# Substitutions in a minibinder against Ferrimicrobium PyrR

The target was the bifunctional protein PyrR from Ferrimicrobium.

Target sequence: MARSSTVLDEAEVERMIARMAHEILERLQRVQSLKSNPLSVIGIRSGGVWLGRRLCERLVEYAKLEIAFSEVSISSFRDDRPRTAVVDAVGIDQRLPVEQGVVILVDDVIQSGRTARAALEAILSSYRPELIQLAVLVDRGHRELPICPDYVGKNLPSALSEYVAVTPHGVTIHRA

Starting binder sequence: MEYEKLSENLYRVTLRDKNGKEKRIKVYINRNQPYIRFDSKELRKQFPFDEVIDRGFEAIEQIRRERQ

All structures and effects on binding were computed from a model's assessment of the interface, not measured.

## 1. Asn9Leu and Asp50Glu

The variant combining Asn9Leu and Asp50Glu scored below the starting design, which remained the incumbent. Binder loop residue Asn9 had no stable target contact, whereas Asp50 in helix 2 formed salt bridges with target Arg53 and Arg54. Glutamate's extra length may have suited these arginines less well, but the variant could not be placed reliably and neither substitution was isolated.

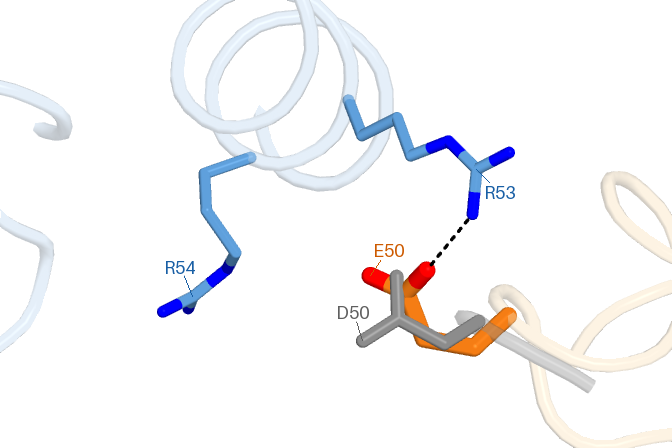
Asp50Glu, with the old side chain in gray, the new one in orange, and target Arg53 and Arg54 in blue. The close-ups each come from a single predicted structure, whose polar contacts are dashed; a bond that most other predictions lack is treated as absent in the text.

## 2. Phe57Ser

Phe57Ser was predicted to be severely damaging. In the incumbent, this helix 2 ring lay against target Phe69 and Glu71. Serine gave no dependable binding mode, probably because a small polar group could not replace the aromatic packing.

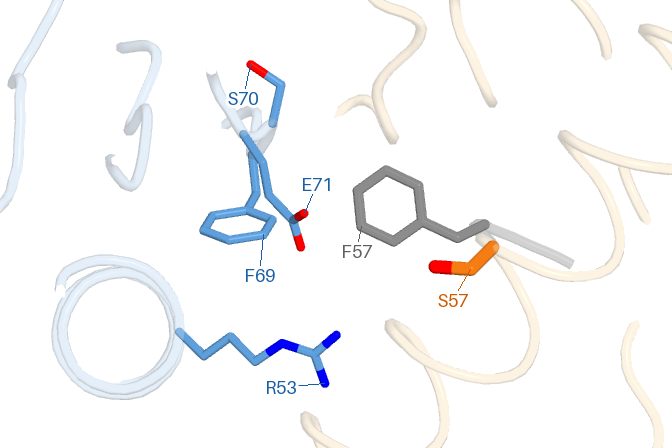
Phe57Ser overlaid on the earlier pose, with target Arg53, Phe69, Ser70 and Glu71.

## 3. Pro34Val and Phe57Tyr

With Pro34Val and Phe57Tyr, predicted binding was much stronger, and this variant became the incumbent. In binder strand 4, Pro34 had only grazed target Phe69 and Ser70. Valine, which has the amide hydrogen that proline lacks, made a backbone hydrogen bond to target Phe69, replacing the one from binder Ile36. The new Tyr57 kept an aromatic ring and added a hydrogen bond to target Glu71.

The binder shifted, and its Lys26 replaced Arg37 in a salt bridge with target Glu66. Either substitution, or both, could have produced the gain.

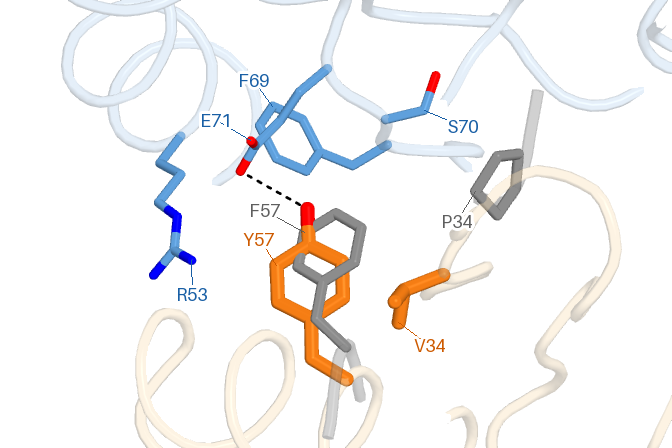
Phe57Tyr and Pro34Val with target Arg53, Phe69, Ser70 and Glu71.

## 4. Gln62Arg

The calculation favored Gln62Arg, which was carried forward. Neither side chain at this helix 2 position contacted the target consistently, so the benefit was presumably indirect. Elsewhere, binder Ile36, Phe38 and Tyr57 gained packing against target Val60, Glu61 and Phe69, respectively, while some other packing was lost.

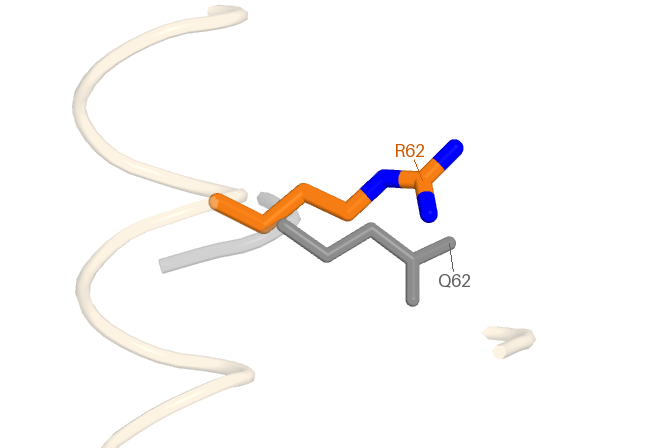
Gln62Arg, with no target residue near enough to draw.

## 5. Asn30Leu and Ile53Arg

Asn30Leu with Ile53Arg scored far below the incumbent and yielded no reliable complex. Binder loop residue Asn30 had made no lasting contact, but Ile53 in helix 2 had rested against target Arg53 and Phe69. Replacing that hydrophobic group with a positive charge beside a target arginine was the likelier cause, although it was not tested alone.

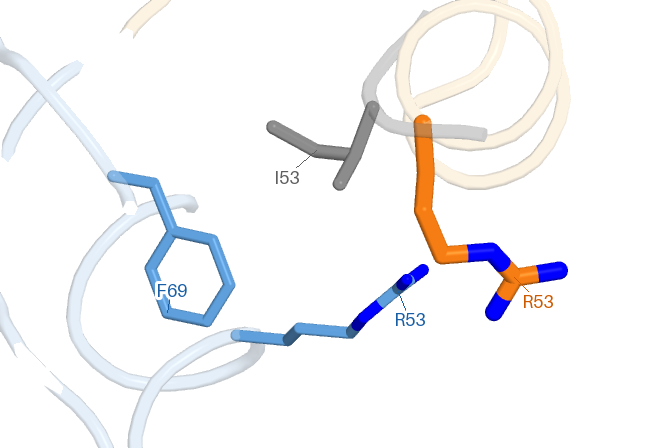
Ile53Arg superimposed on the earlier pose, beside target Arg53 and Phe69.

## 6. Val34Glu and Ile53Val

The pairing of Val34Glu and Ile53Val was strongly disfavored by the calculation. The smaller Val53 still reached target Arg53 and Phe69. Binder residue 34, however, exchanged its backbone bond to target Phe69 for a salt bridge with target Arg95, and binder Arg31 lost target Glu99 and Tyr127. The new charge may have drawn the binder into a poorer position.

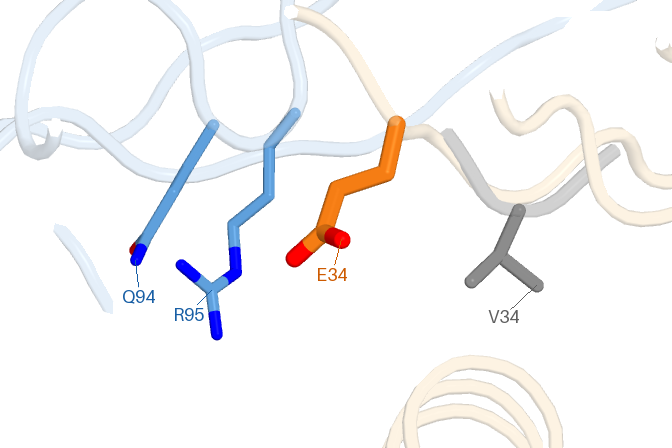
Val34Glu near target Gln94 and Arg95, with the old binder overlaid on the new pose.

## 7. Lys21Leu

Predicted binding was weaker with Lys21Leu. This strand 3 position had no persistent target contact before or after. Binder Ile36 and Phe38 lost their packing against target Val60 and Glu61, but no contact at the substituted site explained why.

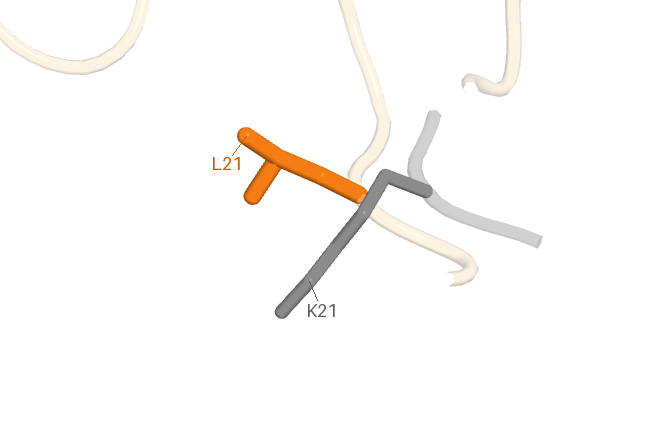
Lys21Leu, with no target residue within drawing range.

## 8. Asn32Met and Arg64Tyr

Asn32Met with Arg64Tyr was inferior to the incumbent by the score. Binder residue 32 in strand 4 still only brushed target Phe69 and Ser70, and residue 64 in helix 2 remained unengaged. The more hydrophobic side chains thus found no firm partner, while binder Asp50 lost its salt bridge to target Arg54.

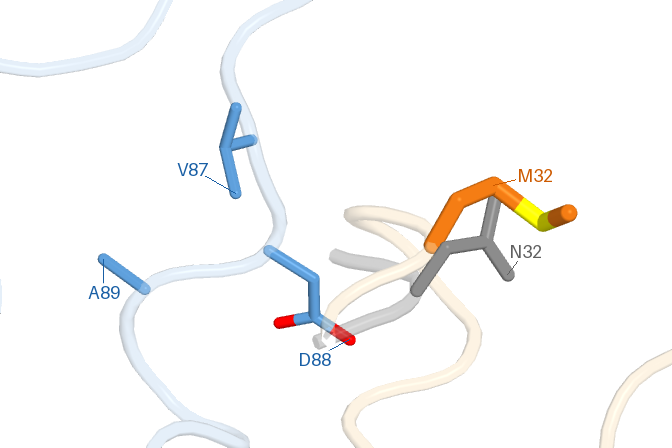
Asn32Met with target Val87, Asp88 and Ala89.

## 9. Glu8Asp and Phe49His

Together, Glu8Asp and Phe49His were predicted to be highly damaging, and the binder's placement became uncertain. Its loop residue Glu8 had lacked a steady partner, whereas Phe49 in helix 2 had covered Arg53, Cys56 and Glu57 on a target helix. The smaller, more polar histidine probably filled that patch poorly, although Glu8Asp may have contributed.

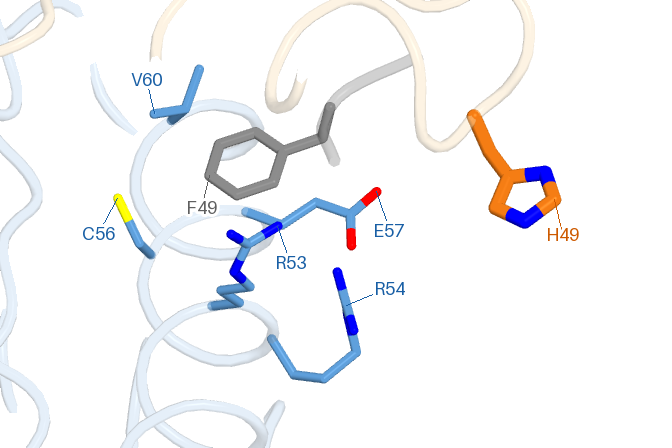
Phe49His placed on the earlier pose, with target Arg53, Arg54, Cys56, Glu57 and Val60.

## 10. Arg64Met

Arg64Met scored below the incumbent. Neither residue held a stable target contact, yet the binder shifted and its Asp50 lost the salt bridge to target Arg54. The arginine may have mattered indirectly, through overall charge or the behavior of helix 2.

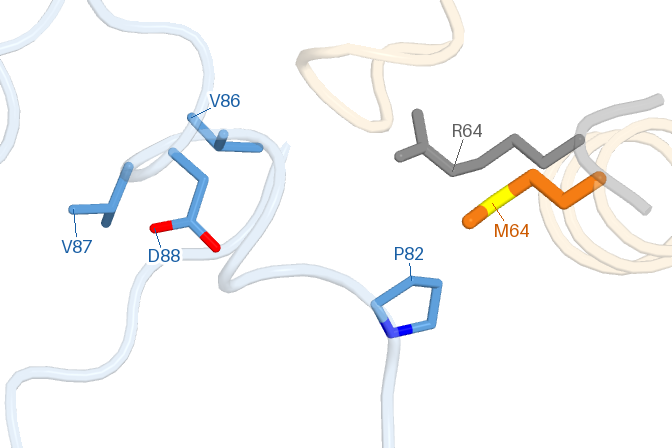
Arg64Met with target Pro82, Val86, Val87 and Asp88.

## 11. Glu8Asp and Arg64Ala

The calculation disfavored Glu8Asp combined with Arg64Ala. Binder Asp8 gained only a glancing contact with the like-charged target Asp93, and Ala64 stayed unengaged. The bridge from binder Asp50 to target Arg54 disappeared, as in every variant replacing Arg64, consistent with an indirect role for that arginine.

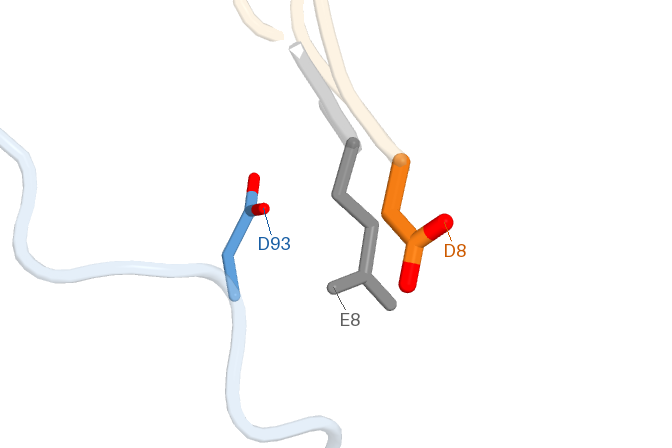
Glu8Asp beside target Asp93.

## 12. Tyr57Trp

Tyr57Trp made predicted binding much weaker. Tryptophan still lay against target Glu71 but lost the tyrosine's hydrogen bond to it, along with the packing against target Phe69. The binder also moved, suggesting that the bulkier indole fitted this site poorly.

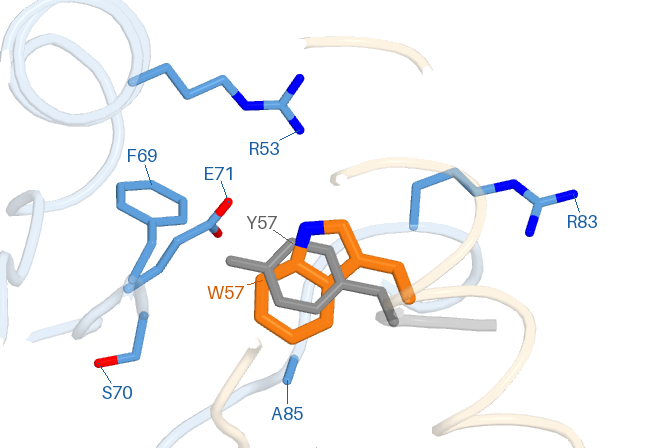
Tyr57Trp among target residues including Arg53, Phe69, Ser70 and Glu71.

## 13. Val34Ala and Arg37Ala

The strand 4 variant carrying Val34Ala and Arg37Ala was far inferior by the score. Binder Ala37 still touched target Glu66, but Ala34 lost the backbone bond to target Phe69 and merely skimmed Ser70 in a different binding mode. Alanine can form the same backbone bond, so its lower strand propensity and smaller size were plausible causes.

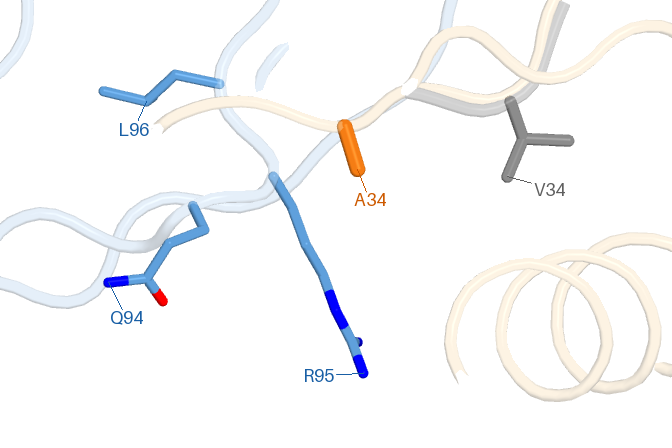
Val34Ala with target Gln94, Arg95 and Leu96, the old binder superimposed on the new pose.

## 14. Arg31Tyr and Asn32Val

Arg31Tyr and Asn32Val together scored far below the incumbent. Binder loop residue Arg31 had formed a salt bridge with target Glu99 and leaned against Tyr127; tyrosine instead met target Ile92 and Leu96 in a shifted complex. Binder Val32 made only marginal contacts. The new hydrophobic packing apparently did not compensate for the lost charge pair.

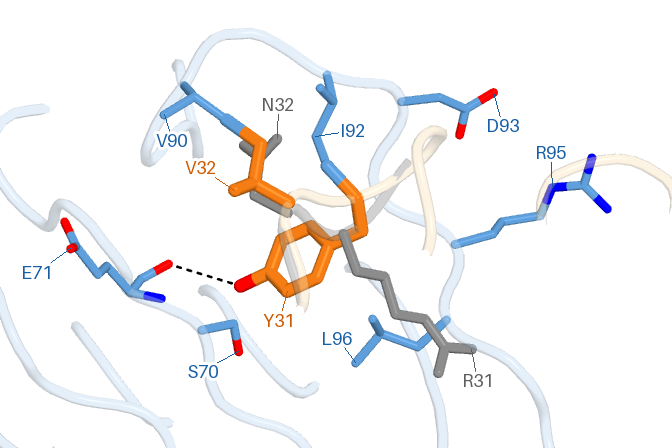
Arg31Tyr and Asn32Val with target residues including Ser70, Ile92 and Leu96.

## 15. Asn30Ile

Asn30Ile was heavily disfavored by the calculation. Unlike asparagine, isoleucine in this binder loop lightly touched target Val98 and Glu99. The binder shifted and its Lys26 lost the salt bridge to target Glu66, perhaps because the branched side chain altered the loop's conformation.

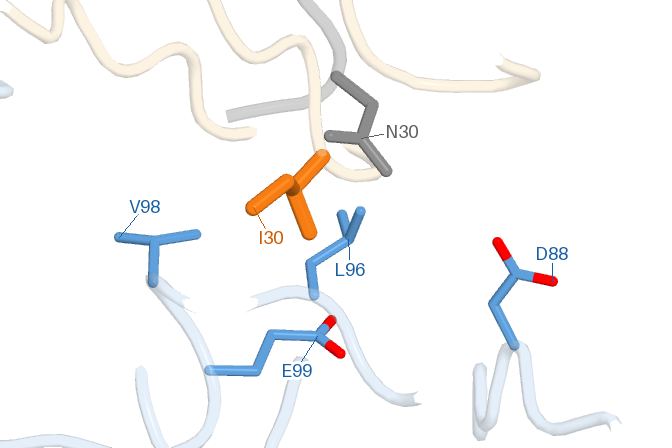
Asn30Ile with target Asp88, Leu96, Val98 and Glu99.

## 16. Tyr28Asp and Asn32Glu

Tyr28Asp with Asn32Glu was predicted to be advantageous, and both were retained. Binder residue 28 in strand 3 still had no stable contact, residue 32 still only grazed target Phe69 and Ser70, and binder Tyr35 lost its packing against target Pro38. These contacts did not explain the gain; longer-range electrostatics may have contributed.

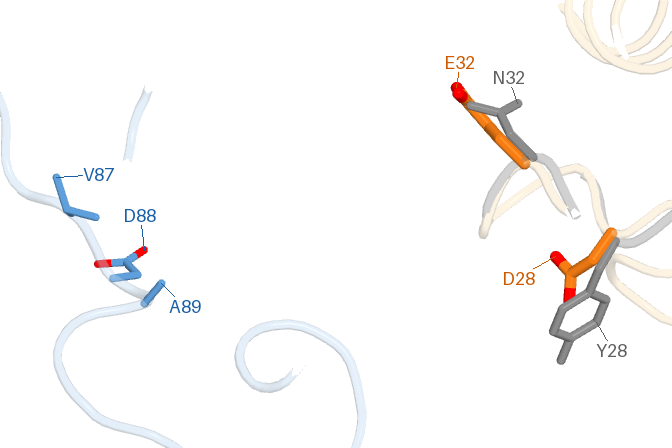
Asn32Glu and Tyr28Asp with target Val87, Asp88 and Ala89.

## Final design and target preferences

The best design carried Tyr28Asp, Asn32Glu, Pro34Val, Phe57Tyr and Gln62Arg, and scored far above the start.

Final binder sequence: MEYEKLSENLYRVTLRDKNGKEKRIKVDINREQVYIRFDSKELRKQFPFDEVIDRGYEAIERIRRERQ

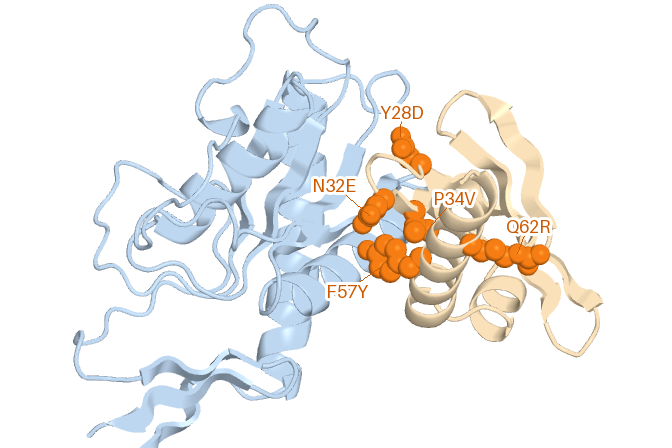
The final complex, with the target in pale blue, the binder in pale orange and substituted side chains as orange spheres.

The predictions favored a binder that paired strand 4 with a target strand, through backbone bonds from Val34 and Ile36 to target Phe69 and Ile67. Binder Ile36, Phe38, Phe49 and Ile53 supplied hydrophobic packing along the neighboring target helix. At binder position 57, the preferred designs had tyrosine, which both packed against target Phe69 and hydrogen-bonded to Glu71. Complementary charges completed the interface: binder Asp50 paired with target Arg53 and Arg54, binder Asp54 with target Arg53, and binder Lys26 and Arg31 with target Glu66 and Glu99, respectively.

The calculations argued against serine or tryptophan at binder position 57, and against Lys21Leu, Asn30Ile and Arg64Met, even though those three sites had lacked stable contacts. With less certainty, because the substitutions came in pairs, they favored keeping Arg31, Val34, Phe49, Asp50 and Ile53, and avoiding polar or charged groups in the hydrophobic patch.